The target is a bacterial glutamyl-tRNA amidotransferase.

Target sequence: MALIDTIKQNQLEARKNQNKERLSIIQVVLSALKNESIAKQKELSDEEVIVVLQRQVKQSNDAMKDFITGKRQDLVDQTIKEIAVLSEFLPAQMSQSDVEKEVQKIIAEFGEVGPNDFGKVMGIAMSKLKGKADGNIVGATVKKSLTK

Starting binder sequence: SDDDDVRRVLVLMRATYEDADGDEVTENVVVRVDVPRSADDEEALAEAVEEKLRERFGPDLRVVDGLVYIMDSGDLYALEEVDGRLRLTRVR

A model of the two together, with the target as the first chain:
Amino acid sequence: MALIDTIKQNQLEARKNQNKERLSIIQVVLSALKNESIAKQKELSDEEVIVVLQRQVKQSNDAMKDFITGKRQDLVDQTIKEIAVLSEFLPAQMSQSDVEKEVQKIIAEFGEVGPNDFGKVMGIAMSKLKGKADGNIVGATVKKSLTK
Amino acid sequence: SDDDDVRRVLVLMRATYEDADGDEVTENVVVRVDVPRSADDEEALAEAVEEKLRERFGPDLRVVDGLVYIMDSGDLYALEEVDGRLRLTRVR
């Protein structure tokens, strides 16, 4: 089942259970996903959904800094719950060594590769690892692997 | 898989670490880690979280401050670095 369908199913369940807080969070997520789909003129892949979720998490976390500074524990608690709901749909993060193993598997499929193949290798790596590892870590790993 | 033996933990921290290019970066980080369910007191939880964070961000990880949230229970801890080790203090 596609990730967006899982999120939509969670919307229906939150509505049935009258969980207003969870429902509100999921509705904002679905609105953001719809806007992204319109901007890209396509249905989103699971990896693209994960990117949108991660962006929302980052935005919420950035806003939380002001609440912590202002000692607004009520807003901190609310924001953490928002992030936790989003994180239910995100995979656990891979270790750096696991990312290296996956990148090496991808490179092995190509045979001989070099720095000129960065975009091709990066594209495949991101399609497999997006949401499971930070894109900056994946990119740095691919770059490092191709310059050795 | 024995993933039922883990607790899902959300870490929200301002941290300094070495990226893959060898550059030191400081940024706000949100990461979910899975820790052993047997890590059931503050010291054991702190050790388990620290282990997962150092696997992800490297041994040179420095934590300015942060929060640790247990996703299944809603328990919340303040995260600090004290003498090179991570400490958790129950917030609620």

All structures and binding outcomes described here are computed predictions, and none has been measured.

The first candidate makes the substitution Arg32Lys in the starting binder, which serves as the baseline until a better design replaces it. Binder Arg32, on strand 2, hydrogen-bonds to the backbone of target Ser87 and Leu90. With Arg32Lys in place, the binder is predicted to bind about as before, and the baseline stands. Lysine keeps only the bond to Ser87, and binder Asn28 loses contact with target Lys65, apparently at little cost.

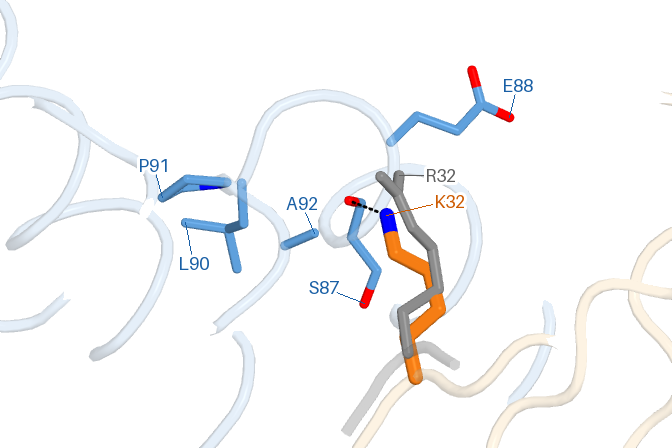
Binder Arg32Lys, with the old side chain in gray, the new one in orange, and target residues including Ser87, Leu90 and Ala92 in blue. Each close-up shows one of several predicted models, with close polar atoms joined by dashes; the text counts only contacts that most of the models share.

Leu12Gln changes a strand 1 residue that rests against target Met64. The predicted effect is much weaker binding, and leucine stays. The variant cannot be placed on the target with confidence, so its contacts are unknown. A polar amide may be a poor substitute for a hydrocarbon beside methionine.

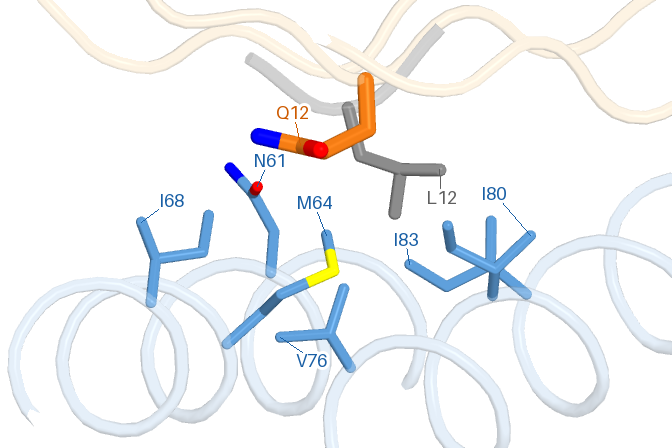
Binder Leu12Gln with target Asn61, Met64, Ile80 and Ile83.

Asp34Glu lengthens an acidic side chain on strand 2 that only grazes target Ala92. Given this substitution, predicted binding rises, and the candidate becomes the baseline. Glu34 has no consistent contact with the target, so the contacts do not explain the gain.

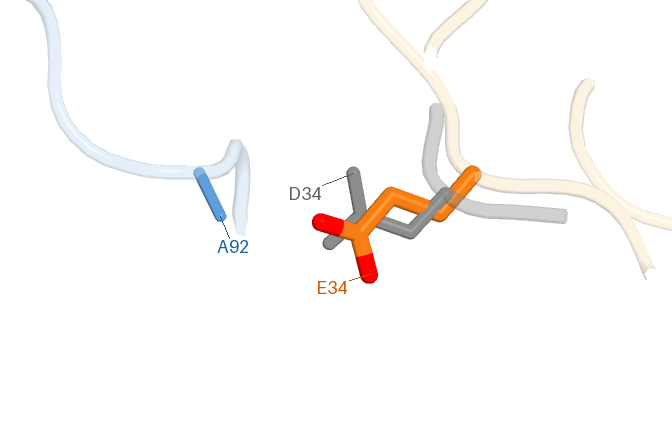
Binder Asp34Glu with target Ala92.

Ala20Phe puts an aromatic ring in a binder loop, where alanine lies against target Gly139 and Ala140. The candidate is predicted to be nearly indistinguishable from the baseline and is not retained. Phenylalanine contacts target Gln96, Ile137 and Ala140, which suggests that this site has room for bulk but does not reward it.

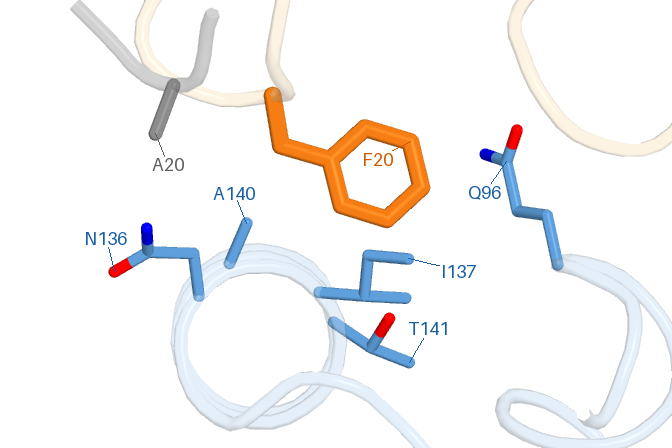
Binder Ala20Phe with target Gln96, Ile137 and Ala140, the old binder superimposed on the new pose.

Arg32Leu removes the charged group that hydrogen-bonds to the backbone of target Ser87 and Leu90. Once it is made, the binder is predicted to bind more loosely, so arginine stays. Leucine rests on target Ala92, and its backbone bonds to that of target Gln93. Binder Arg8 takes over the bonds to Ser87 and Leu90, and binder Met71 meets Ser87. These contacts apparently do not make up for losing a side-chain donor at position 32.

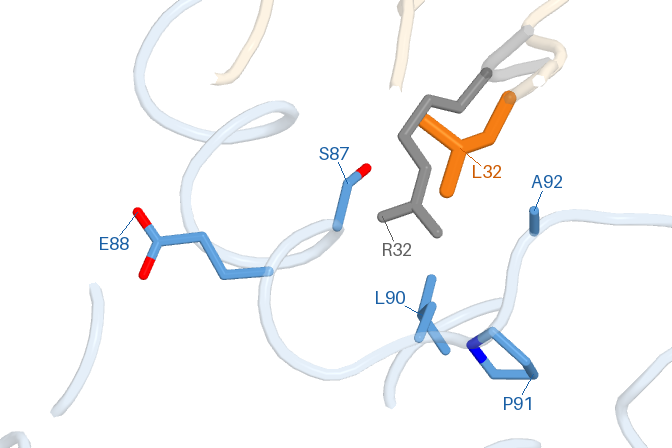
Binder Arg32Leu with target Ser87, Leu90 and Ala92.

Leu12Ile/Asp19Ala alters two strand 1 residues: Leu12 contacts target Met64, while Asp19 brushes target Asn136. The expected effect is neither stronger nor weaker binding, and neither substitution is kept. Isoleucine preserves the Met64 contact, alanine lies just within reach of target Gln96 and Ala140, and binder Glu18 gains a backbone hydrogen bond to Gln96. Position 12 seems to accept another aliphatic residue of the same size.

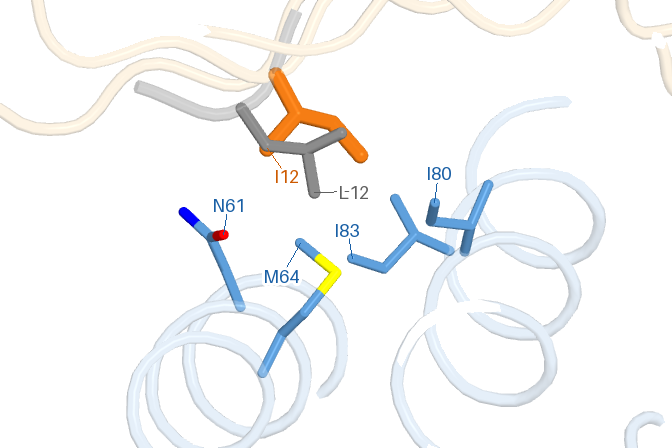
Binder Leu12Ile with target Asn61, Met64, Ile80 and Ile83.

Tyr69Ile replaces a strand 3 ring that lies across target Ile80 and Ala84. Modelled binding drops sharply, and tyrosine is retained. No reliable arrangement of the complex emerges. Isoleucine is hydrophobic, but its short, branched side chain probably cannot cover this face of the target helix as the ring does.

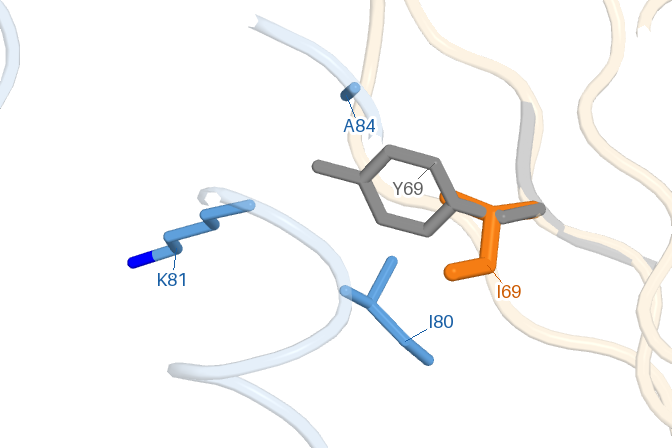
Binder Tyr69Ile with target Ile80, Lys81 and Ala84, the variant superimposed on the earlier design's pose.

Asn28Ala/Met71Pro changes a strand 2 residue that touches target Lys65 and a loop residue that touches target Ala84. This candidate is predicted to be far looser than the baseline and is set aside. Its position on the target is uncertain. Proline may distort the loop, and both substitutions trim contacting side chains, but their effects cannot be separated.

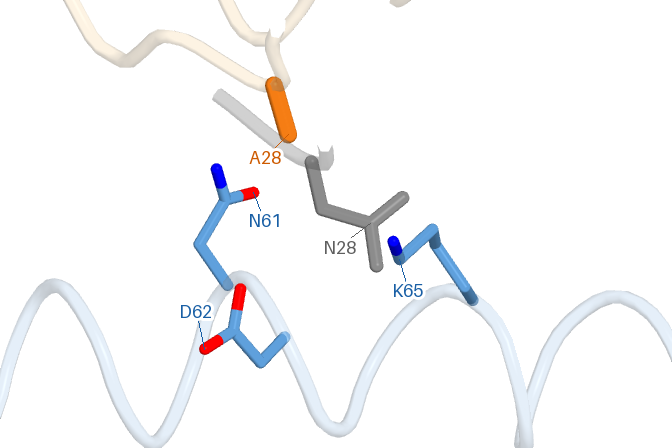
Binder Asn28Ala with target Asn61, Asp62 and Lys65.

Leu10Trp enlarges a strand 1 side chain seated on target Ile83 and Ala84. With tryptophan there, the binder is expected to hold the target far more loosely, and leucine stays. No dependable binding geometry is found. The indole is plausibly too large for the space between the binder's sheet and the target helix.

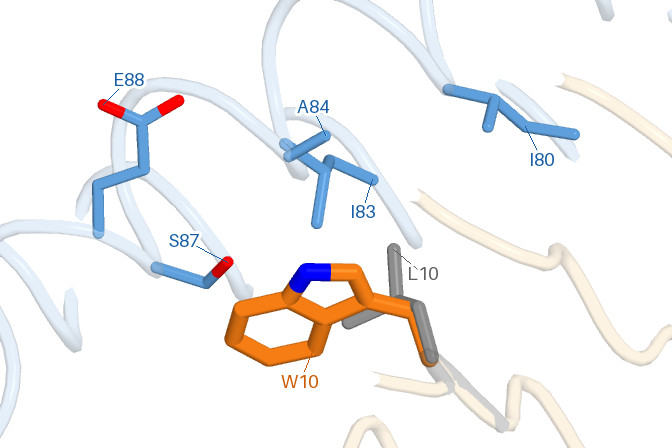
Binder Leu10Trp with target Ile83, Ala84 and Ser87, the variant superimposed on the earlier design's pose.

Val29Leu/Arg56Ile pairs substitutions on strand 2 and helix 1. Val29 skims target Asn61, whereas Arg56 hydrogen-bonds to target Gln93 and lies against both it and target Ile137. The predicted effect is much stronger binding, and both substitutions join Asp34Glu in the baseline. Leu29 lightly touches target Asp134, and Ile56 keeps contact with Gln93 without the hydrogen bond. Elsewhere in the binder, Tyr17 gains a hydrogen bond to Asp134, Val31 meets Gln93, and Phe57 meets Ile137. The pair may let this side of the binder settle more closely, although neither substitution can be credited alone.

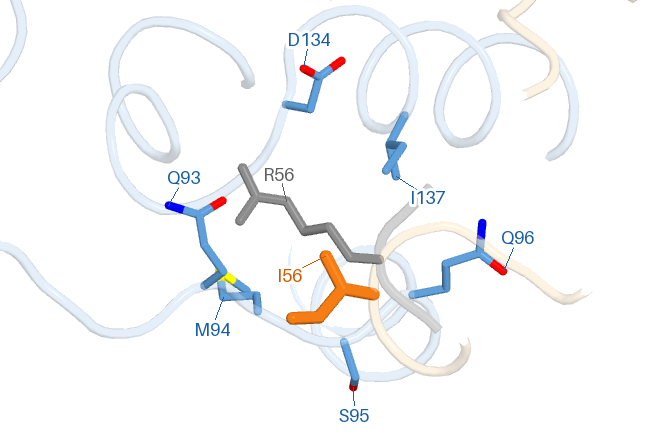
Binder Arg56Ile with target Gln93, Gln96, Asp134 and Ile137.

Asp21Ser removes a loop carboxylate that forms a salt bridge with target Lys143. Computed binding stays level, and the baseline is unchanged. Serine makes only glancing contact with target Ala140 and Lys143. The bridge seems to contribute little, as is common when water competes for both charges.

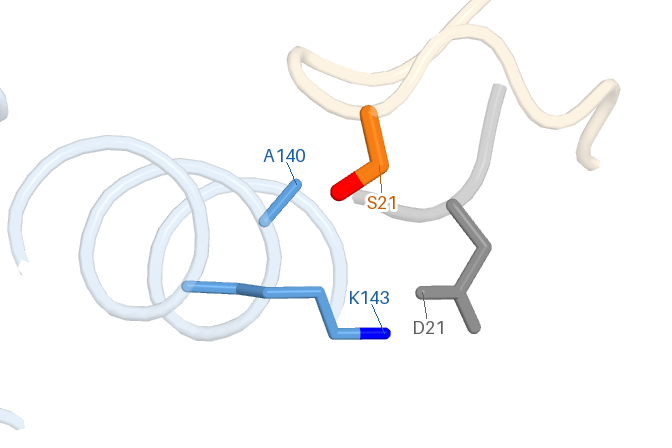
Binder Asp21Ser with target Ala140 and Lys143, the old binder superimposed on the new pose.

Asp19Ser shortens a strand 1 residue that now rests against target Asn136. The candidate is expected to bind on a par with the baseline and is not carried forward. Serine gives up that contact and only grazes target Ala140, suggesting that the contact with Asn136 is dispensable at this position.

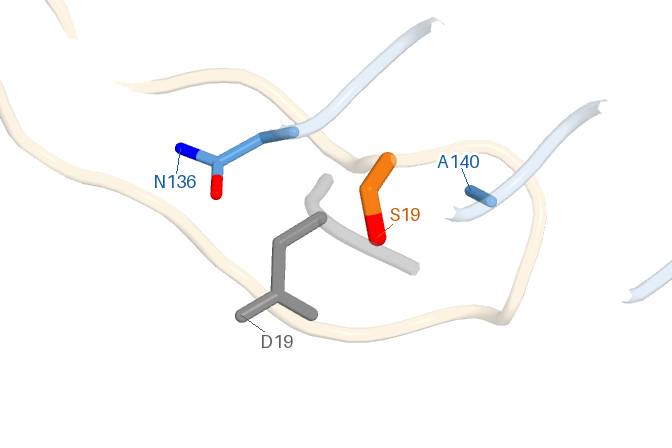
Binder Asp19Ser with target Asn136 and Ala140.

Ala20Met returns to the loop residue beside target Gly139 and Ala140. Once methionine is introduced, the binder is modelled to bind much as before, so alanine stays. Methionine touches the same target residues. As with phenylalanine, extra hydrophobic surface here seems to bring no net benefit.

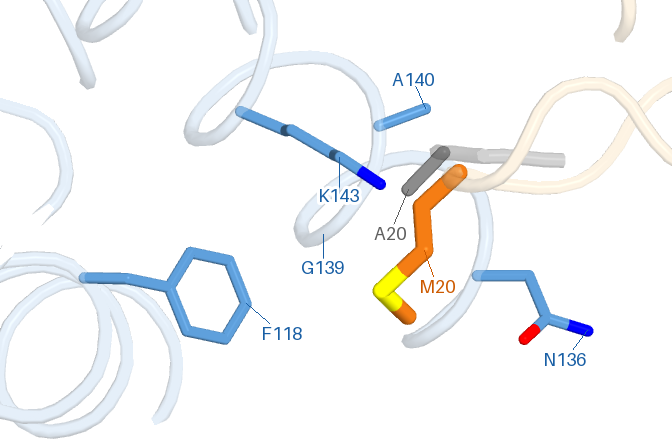
Binder Ala20Met with target Phe118, Gly139 and Ala140.

Gly58Ala/Tyr69Ala adds a methyl group to a loop residue in marginal contact with target Gln96 and removes the ring covering target Ile80 and Ala84. The computed effect is far weaker binding, and the pair is rejected. Ala58 brushes target Gln96 and Ile137, and Ala69 scarcely reaches Ile80. Binder Phe57 gains a backbone hydrogen bond to Gln96, but binder Leu12, Tyr17 and Ala20 lose their respective interactions with target Met64, Asp134 and Ala140. Loss of the ring is a plausible cause, in line with Tyr69Ile, although Gly58Ala may contribute.

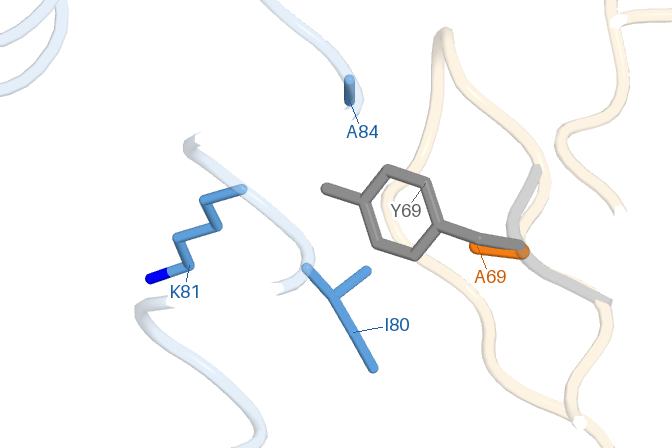
Binder Tyr69Ala with target Ile80, Lys81 and Ala84.

Arg32Lys is now made in the baseline carrying Val29Leu/Asp34Glu/Arg56Ile, where arginine still bonds to the backbone of target Ser87 and Leu90. Predicted binding rises, and lysine enters the baseline. It keeps both bonds, lies against target Ala92 and forms a backbone-to-backbone hydrogen bond with target Gln93. Binder Leu10, Tyr17 and Glu34 gain contacts with target Ser87, Asp134 and Ala92, respectively, while binder Phe57 and Met71 lose theirs with target Ile137 and Ala84. Since the same substitution is neutral in the starting design, the intervening changes may position strand 2 so that the shorter donor fits the target loop better.

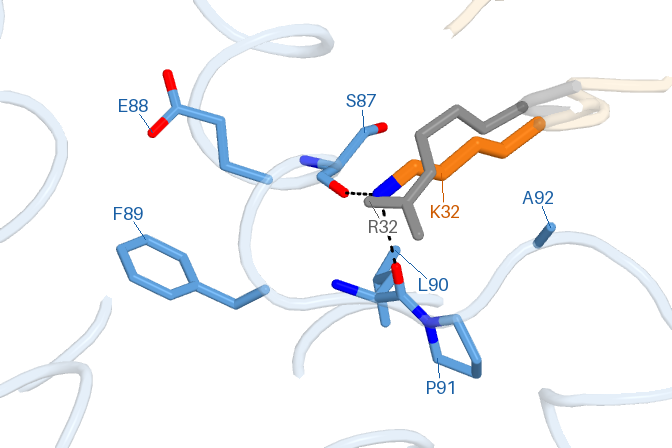
Binder Arg32Lys with target Ser87, Leu90, Pro91 and Ala92.

Leu12Thr/Arg92Leu changes a strand 1 leucine, now only lightly touching target Asn61, Met64 and Ile83, and a strand 5 arginine that forms a salt bridge with target Asp77. The candidate is expected to be much looser than the baseline and is discarded. Thr12 contacts and hydrogen-bonds to target Asn61, while Leu92 merely grazes target Gln73. Binder Val30 gains contact with target Lys58, and binder Lys32 with target Leu90 and Pro91. However, binder Leu10 comes off target Ile83 and Ala84, and binder Tyr17 no longer rests against target Asp134. The binder appears to shift away from its hydrophobic seat, though this pair alone cannot show which substitution is responsible.

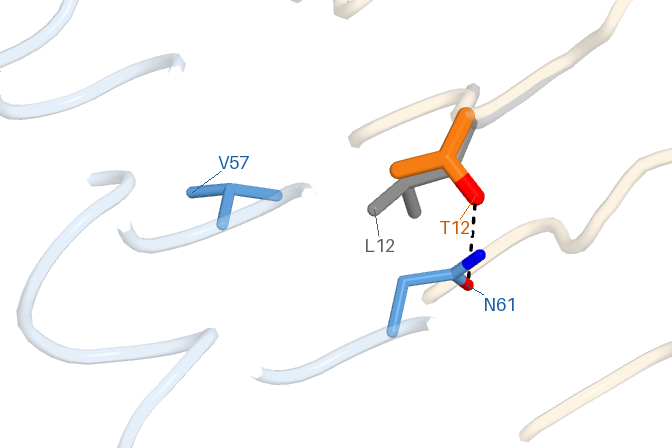
Binder Leu12Thr with target Val57 and Asn61, the old binder superimposed on the new pose.

Arg92Thr replaces the same salt-bridge partner of target Asp77 while leaving binder Leu12 intact. Given this substitution, computed binding holds level, and the baseline stands. Threonine makes no persistent target contact, so the bridge appears dispensable. This points to Leu12Thr as the likelier cause of the preceding loss, although leucine and threonine need not behave alike at position 92.

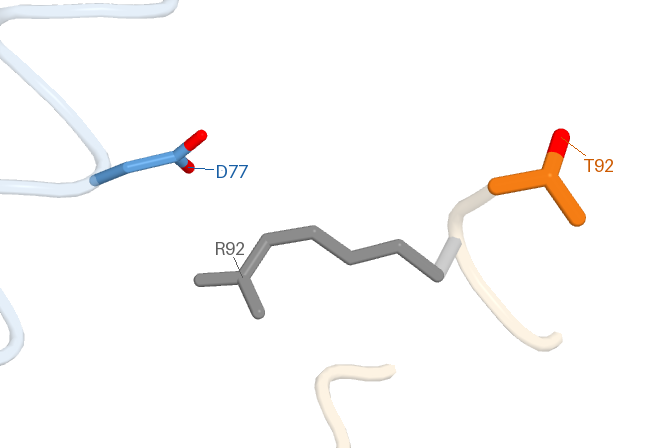
Binder Arg92Thr with target Asp77.

The best design overall carries Val29Leu/Arg32Lys/Asp34Glu/Arg56Ile. It is predicted to bind far better than the starting binder, and its interface is modelled with confidence.

Final binder sequence: SDDDDVRRVLVLMRATYEDADGDEVTENLVVKVEVPRSADDEEALAEAVEEKLREIFGPDLRVVDGLVYIMDSGDLYALEEVDGRLRLTRVR

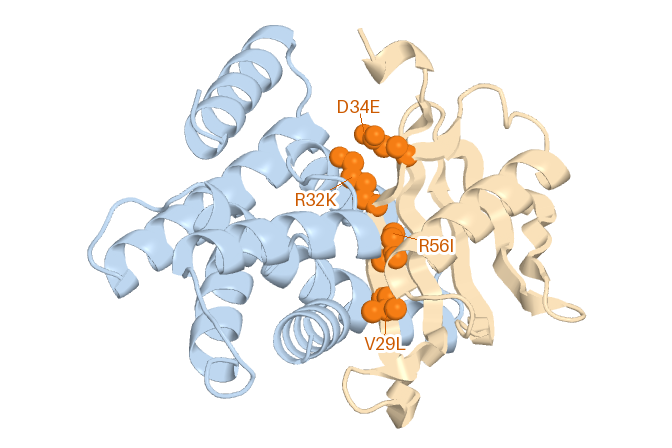
The whole final complex, with the target in pale blue, the binder in pale orange and the side chains that differ from the start as orange spheres.

The predictions favor a binder whose sheet presents well-fitted hydrophobic side chains to the target's helical surface around Met64, Ile80, Ile83 and Ala84. On the binder, that means leucine at position 10, tyrosine at 69 and an aliphatic residue such as leucine or isoleucine at 12. At binder position 32, they favor a long, positively charged hydrogen-bond donor for the backbone of target Ser87 and Leu90, with lysine preferred once the other retained substitutions are present. Binder Leu29 and Ile56 are favored as a pair, accompanied by added contacts with target Gln93 and Asp134. Glutamate is preferred to aspartate at binder position 34, for reasons that remain unclear.

Binder positions 19 and 20 tolerate the alternatives tried, and the salt bridges made by binder Asp21 and Arg92 can each be lost with little predicted effect. The predictions argue against tryptophan at binder position 10, polar residues at 12, leucine at 32, smaller nonaromatic residues at 69, and the combination Asn28Ala/Met71Pro.